User: What is the target, and where does the binder sit on it?

Expert: The target is a DUF3558 family protein from a Demequina species. The site spans a helix, neighboring strands and loops, with hydrophobic patches bordered by glutamates on the helix and arginines on the strands. All structures and outcomes here are computed, with nothing measured.

User: The target sequence is: MSKLALATRLGAAAAAALLLAGCTAAGGGAASSASPSADPTVSIVAQPDPNHPDPCELLTAADFEEWGGTPEMTDGRFIGSLSGDGRSICRWQPASDELSVPRIQVLLNWEYADIAEQRELSEGIGAKTEDIEIEGASSAYAAYGGRTIAMEVGDYFVQVSYTRPTSKAADVKRACAHFATLVASRLA

The starting minibinder, 64 residues long, is: MIKKIKFTPEQKELLKKLKKLYKKKNGDKKKIKFVLFEVDDDLQFLYDKYDEDEIIEIIEEFPD

Predicted complex (target, then binder):
């Protein structure tokens, strides 16, 4: 179990300073918890951009349970190591370490989103794509047999993927389209 | 360091495709990052050890 342990210098330090410093003004010392950020080797986003939807709120455990094929999913996890620079990503999966277990991901992107260019990029590495219609999306296509759906919803490029190696491809395709439709309806 | 990763033939093929695409798009990191996310399951062996920018460096330096 690897967590990108977010010793967030930004969020944790600020929150801790506010909570800890509130009662010690009489002691006289500023809490000098200044963290000289000497090594910015990795940029990890601690939380979703508050000015845009949180992708982890666009699908819920109830949605997976209602579909009937994924009741074992945990709560969504914001993927800070892959978020930022105009994109935000959530992942749902069981607590298992195995890649063969079900996994659902939602990506939102509000910068550099051009769905036609994205489709060209996918095809550039060998994906075959198919036009589809998703209610609430102005444009959509499926890739990889339908386990990945990309769509444009309002100002967002959206990608929904569903990996389930133990299921038939047609079932995965139907599930992914269902979840993409839910995501599109909730981005309104 | 970075030198002990053994690649399967399928992994090598994917890395070559990603490198070709990256060069075709003039080294535009934002464009390649969309594709990296799309195939992140196939790249898990790299994501276990490297962040996304490091993976892009691996792709750029991968042999043709």
């Amino acid at each position: 179990m690897s967590k990108l342990a977010l010793a967030t210098r930004l969020g944790a330090a600020a929150a801790a300073a506010l909570l800890l410093a509130g009662c010690t003004a009489a002691g006289g010392g500023a809490a000098s918890s200044a963290s000289p950020s000497a090594d910015p080797t990795v940029s990890i986003v601690a939380q979703p951009d508050p000015n845009h939807p949180d992708p982890c709120e666009l699908l819920t455990a109830a949605d997976f349970e209602e579909w009937g094929g994924t009741p074992e999913m945990t709560d969504g996890r914001f993927i800070g190591s892959l978020s930022g620079d105009g994109r935000s990503i959530c992942r749902w999966q069981p607590a298992s370490d195995e890649l063969s277990v079900p996994r659902i991901q939602v990506l939102l992107n509000w910068e550099y989103a051009d769905i036609a260019e994205q489709r060209e990029l996918s095809e550039g590495i060998g994906a075959k794509t198919e036009d589809i219609e998703i209610e609430g999306a102005s444009s959509a296509y499926a890739a990889y047999g339908g386990r990945t759906i990309a769509m444009e919803v309002g100002d967002y490029f959206v990608q929904v993927s569903y990996t389930r190696p133990t299921s038939k491809a047609a079932d995965v395709k139907r599930a992914c389209a269902h979840f993409a439709t839910l995501v599109a309806s909730r981005l309104a | 360091m970075i030198k002990k990763i053994k690649f399967t033939p399928e992994q090598k093929e994917l890395l070559k495709k990603l490198k070709k695409l990256y060069k075709k798009k003039n080294g535009d990191k934002k464009k390649i990052k969309f594709v990296l996310f799309e195939v992140d399951d196939d790249l898990q062996f790299l994501y276990d050890k490297y962040d996304e920018d490091e993976i892009i460096e691996i792709i750029e330096e991968f042999p043709d």

In the first trial, what does G27V do?

Expert: Predicted affinity is far lower. The binder's Gly27 lies in a loop without lasting target contact, yet with valine the complex cannot be modelled reliably. The loop may need a backbone shape that glycine adopts more easily. The starting design remains the parent sequence, on which the next substitution is made.

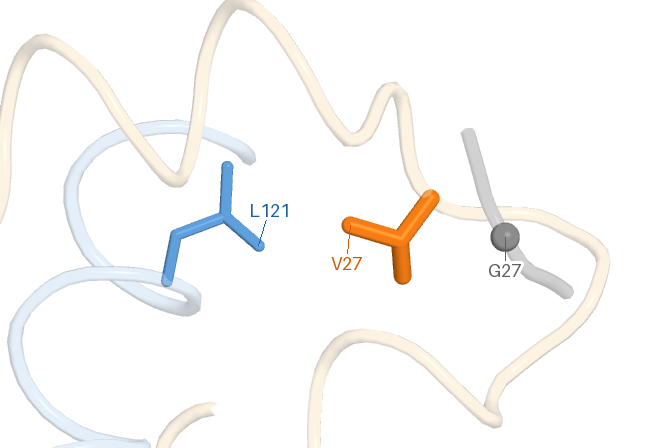
G27V is overlaid on the earlier pose near target Leu121, with the old side chain gray, the new one orange and target residues blue. In every panel, a dashed line is a polar contact in that particular model; some don't hold up in repeat predictions, and the text doesn't count them.

User: What about M1R, at the binder's amino terminus?

Expert: It scores above the parent sequence and is carried forward. Neither methionine nor arginine steadily touches the target. The binder shifts and its Leu21 loses contact with target Ile125, but the contacts do not explain the gain.

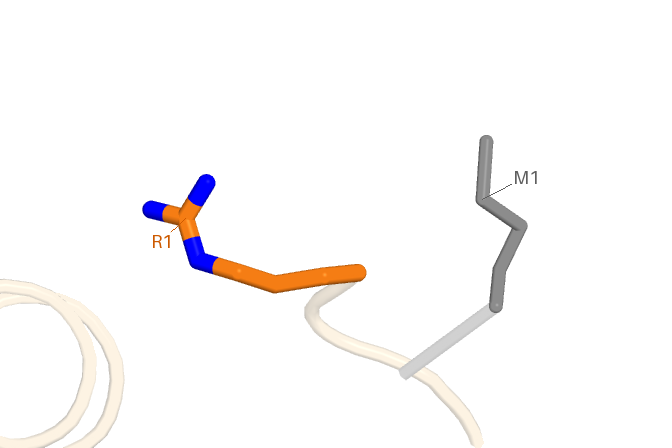
M1R is shown with the old binder overlaid on the new pose and no target residue near enough to draw.

User: How does E38Q fare in the second helix?

Expert: It is predicted to bind much more weakly. The binder's Glu38 hydrogen-bonds to target Ser122, Tyr144 and Gln159. Glutamine keeps the Ser122 bond, but has a backbone bond to Tyr144 and merely rests against Gln159. Binder Asp40 also loses its salt bridge to target Arg103 as the pose moves. A carboxylate probably suits this cluster of hydrogen-bond donors better than an amide, and Glu38 stays.

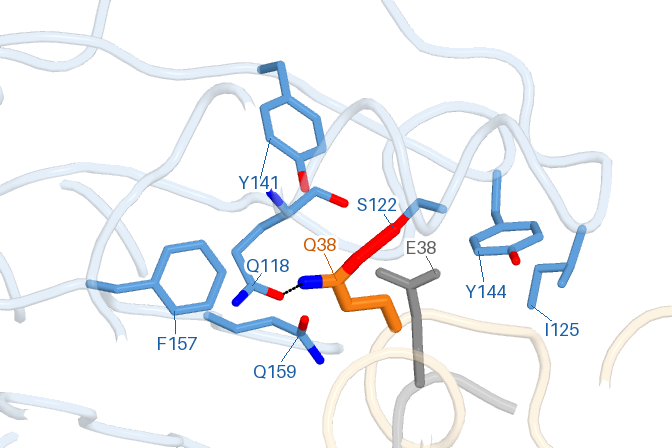
E38Q is shown among target residues including Ser122, Tyr144 and Gln159.

User: And L21D together with E52W?

Expert: The pair scores far below the parent sequence and is dropped. Leu21, in the binder's first helix, lies against target Leu121, while Glu52, in its third, forms a salt bridge with target Arg87. The variant has no dependable placement. Putting charge on a hydrophobic patch or removing the bridge could each be responsible.

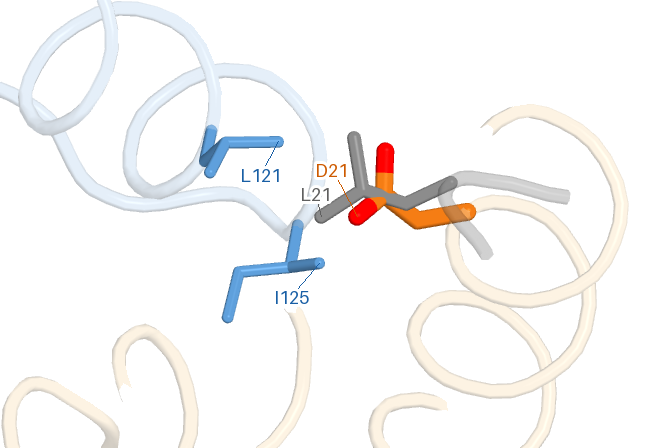
L21D is shown beside target Leu121 and Ile125.

User: What happens with L18A in the first helix?

Expert: It is predicted to be severely damaging and is discarded. The binder's Leu18 contacts target Ile125, whereas alanine leaves the binding position uncertain. The small side chain may leave a gap at the interface or between the binder's own helices.

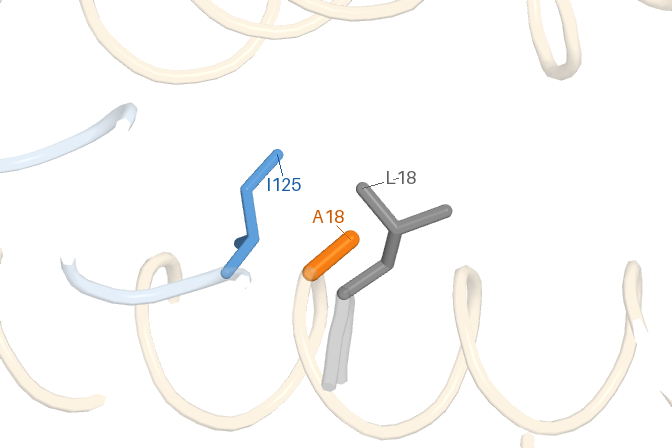
L18A is shown next to target Ile125.

User: What does V35I do in the second helix?

Expert: The modelled interface deteriorates sharply, so the binder keeps Val35. Both side chains meet target Leu121 and Ile125, but with isoleucine the binder moves, and its Lys31 and Phe34 come away from Leu121. The space may be too snug for an extra methylene group.

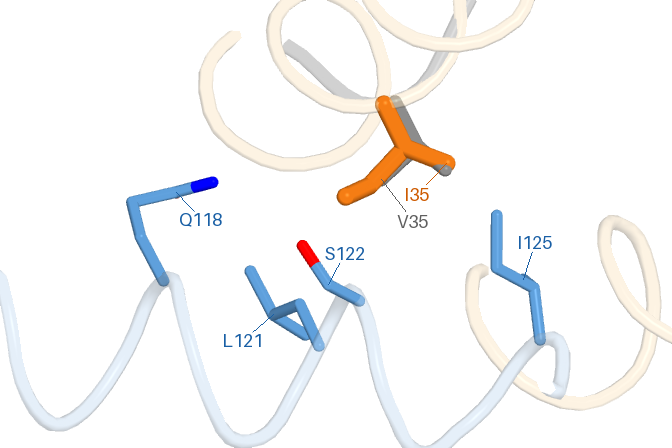
V35I is shown with target Gln118, Leu121, Ser122 and Ile125.

User: And Q44F, further along that helix?

Expert: Predicted affinity is much lower, and the substitution is rejected. The binder's Gln44 only grazes target Arg103, and phenylalanine yields no trustworthy pose. So faint a contact explains little, though a bulky nonpolar ring may fit poorly at this charged edge.

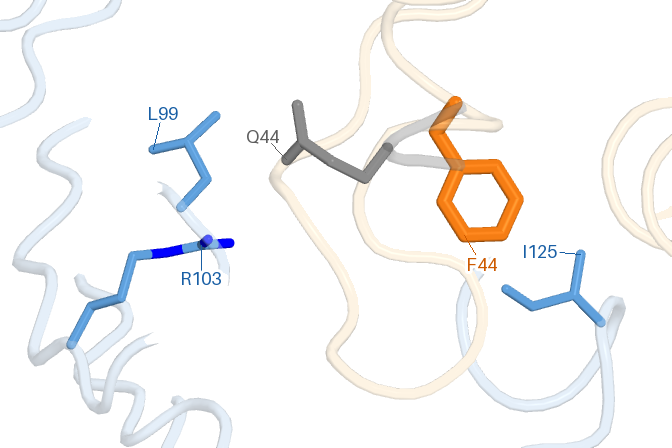
Q44F is overlaid on the earlier pose near target Leu99, Arg103 and Ile125.

User: How does F34M, also in the second helix, compare?

Expert: It is predicted to bind more tightly and joins M1R in the parent sequence. The binder's Phe34 lies against target Gln118, Leu121 and Phe157. Methionine keeps Phe157, reaches Leu107 and Tyr112, and makes a backbone hydrogen bond to Gln118. In the adjusted pose, binder Leu21 also meets target Gly124 and Ile125. A flexible hydrophobic chain may follow this surface better than a rigid ring.

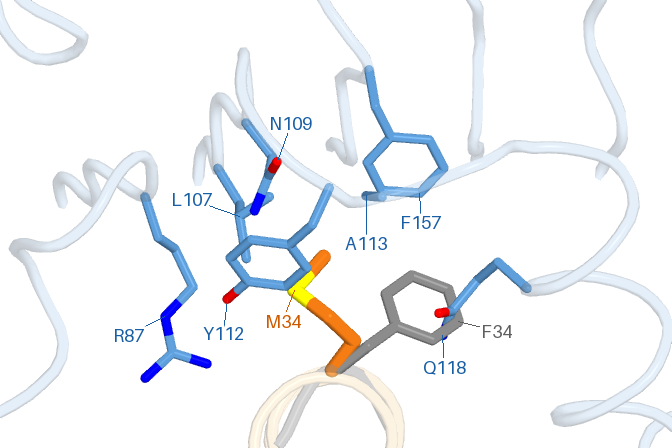
F34M is shown with the old binder overlaid on the new pose, near target Leu107, Tyr112, Gln118 and Phe157.

User: What about E52L?

Expert: It scores far below the parent sequence and is set aside. Leucine preserves the contact that binder Glu52 makes with target Leu82, but loses the salt bridge to Arg87, and the pose changes. This suggests that the negative charge matters, which also fits the trial containing E52W.

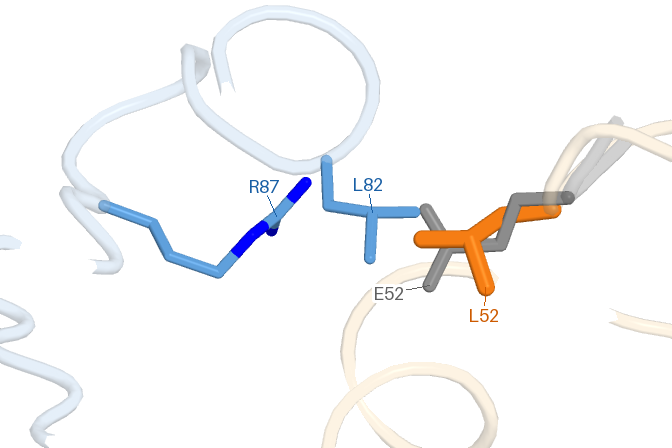
E52L is shown with target Leu82 and Arg87.

User: What comes of D40E in the second helix?

Expert: It is predicted to be tolerated, with essentially no change, so the parent sequence keeps Asp40. Aspartate forms salt bridges with target Arg91 and Arg103 and a hydrogen bond with Gln105. The longer glutamate holds only Arg91, but the binder shifts and its Lys30 pairs with target Glu111, perhaps offsetting the loss.

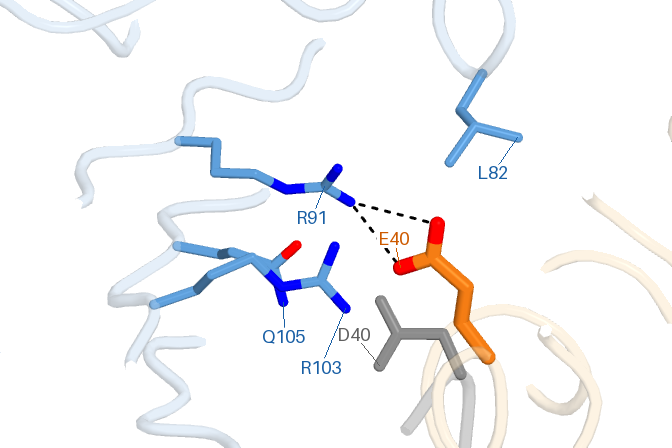
D40E is shown near target Arg91, Arg103 and Gln105.

User: And Q44N combined with E52R?

Expert: The modelled interface deteriorates greatly, and neither is kept. The binder's Asn44, like the glutamine before it, makes only marginal contact. Its Arg52 gains a salt bridge to target Asp85 and a backbone hydrogen bond to Ser81, but puts positive charge beside Arg87, the glutamate's former partner. Repulsion is a plausible cause, although the trial does not separate the substitutions.

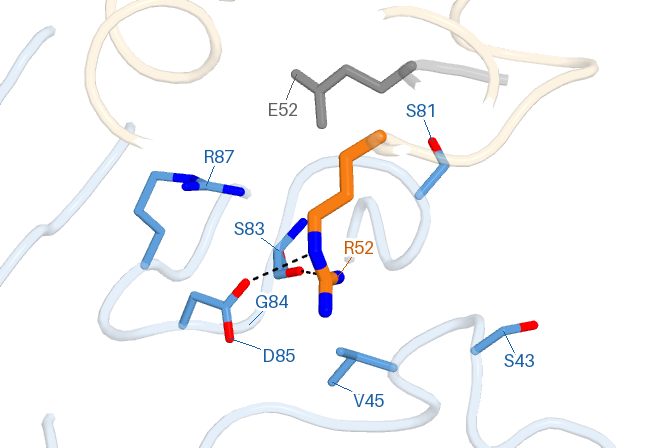
E52R is shown among target residues including Ser81, Asp85 and Arg87.

User: How do L18I and Y47F do together?

Expert: Predicted affinity is higher, and both enter the parent sequence. The binder's Ile18 touches target Ile125 more lightly than leucine does, while Phe47, in its second helix, brushes target Leu82 just as tyrosine does. These contacts do not account for the gain, and neither substitution can be credited alone. Taken with L18A, the result suggests that hydrophobic bulk at position 18 matters more than close contact with Ile125.

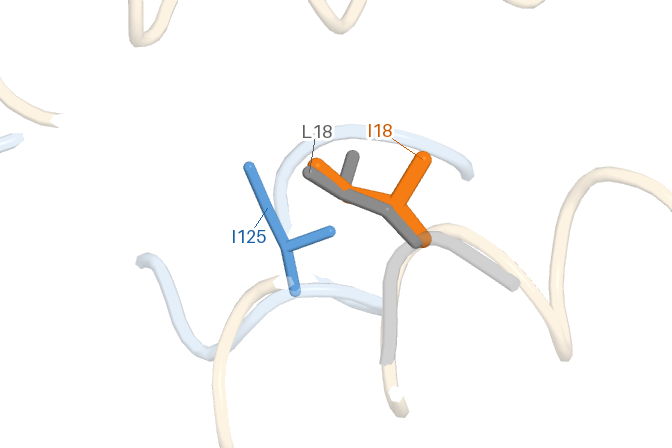
L18I is shown beside target Ile125.

User: What does K25Y do in the first helix?

Expert: It scores about level with the parent sequence, which retains Lys25. The lysine lies along target Glu117 and Leu121 and forms salt bridges with Glu117 and Glu120. Tyrosine covers the same surface and hydrogen-bonds to Glu120, so a long side chain with a polar tip seems sufficient even without charge.

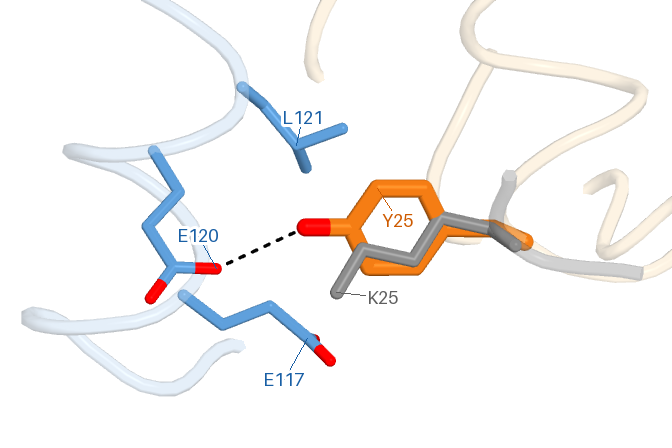
K25Y is shown with target Glu117, Glu120 and Leu121.

User: What about K24L with K30V?

Expert: This pair is predicted to be strongly damaging, so both lysines stay. Lys24, in the binder's first helix, forms a salt bridge with target Glu120, and Lys30, in its second, leans on target Tyr112. Neither replacement keeps a stable target contact. Lost charge, shorter reach or valine's poor fit to helices could contribute, but their effects cannot be told apart.

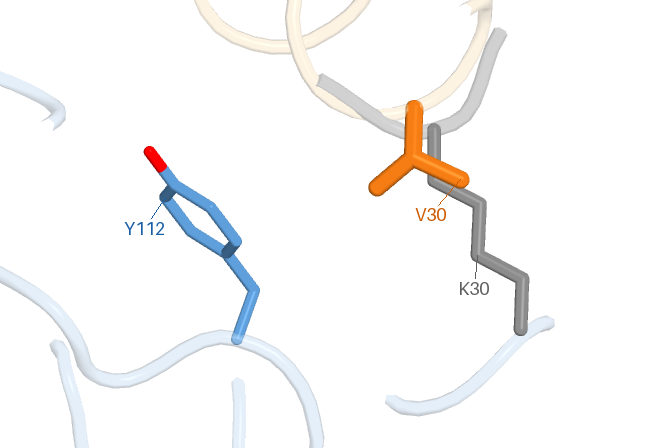
K30V is shown next to target Tyr112.

User: And L21S with F37I?

Expert: The variant is predicted to bind more weakly and is not adopted. The binder's Leu21 rests on target Leu121 and Gly124, which serine only skims. Phe37, in the binder's second helix, spreads across target Ile89, Gln105, Leu107 and Gln159, whereas isoleucine meets just Arg87 and Ile89. Both substitutions shrink a hydrophobic side chain, so either may underlie the decline.

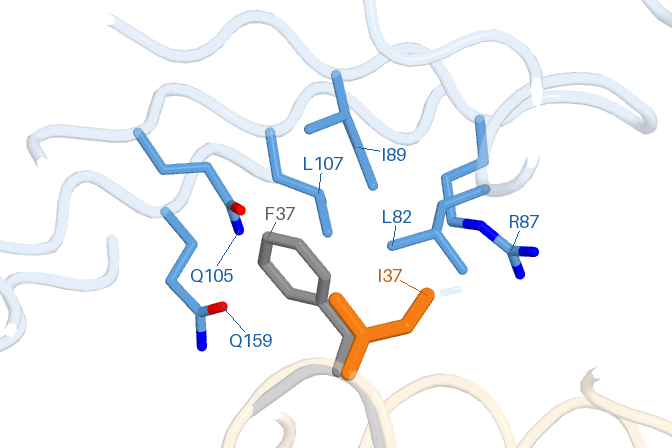
F37I is shown near target Arg87, Ile89, Gln105, Leu107 and Gln159.

User: Which design is best overall?

Expert: The one carrying M1R, L18I, F34M and Y47F. It scores far above the starting design, and its interface is predicted with confidence.

Its sequence is: RIKKIKFTPEQKELLKKIKKLYKKKNGDKKKIKMVLFEVDDDLQFLFDKYDEDEIIEIIEEFPD

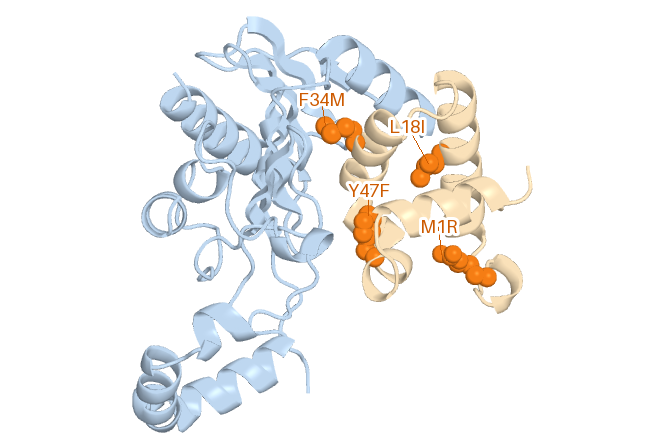
The whole final complex is shown with the target pale blue, the binder pale orange and side chains that differ from the start as orange spheres.

User: What does this target want from a binder?

Expert: The predictions favor a closely fitted hydrophobic center. The binder's second helix supplies flexible Met34 against target Leu107, Tyr112 and Phe157, compact Val35 against target Leu121 and Ile125, and aromatic Phe37 across the strands. Its first helix adds Leu21 and a bulky hydrophobic residue at position 18, though Leu21 and Phe37 are tested only in paired substitutions.

Around that center, the models favor complementary polar groups. Binder Glu38 hydrogen-bonds to target Ser122 and Tyr144, binder Glu52 pairs with target Arg87, and either acidic residue at binder position 40 serves target Arg91. Binder Lys24, Lys25, Lys30 and Lys31 line the target's Tyr112, Glu117 and Glu120, with tyrosine an acceptable alternative at position 25.

The predictions argue against removing the binder's negative charge at 38 or 52, enlarging Val35, trimming position 18 to alanine, placing valine at Gly27 or phenylalanine at Gln44, and making Lys24 and Lys30 hydrophobic together.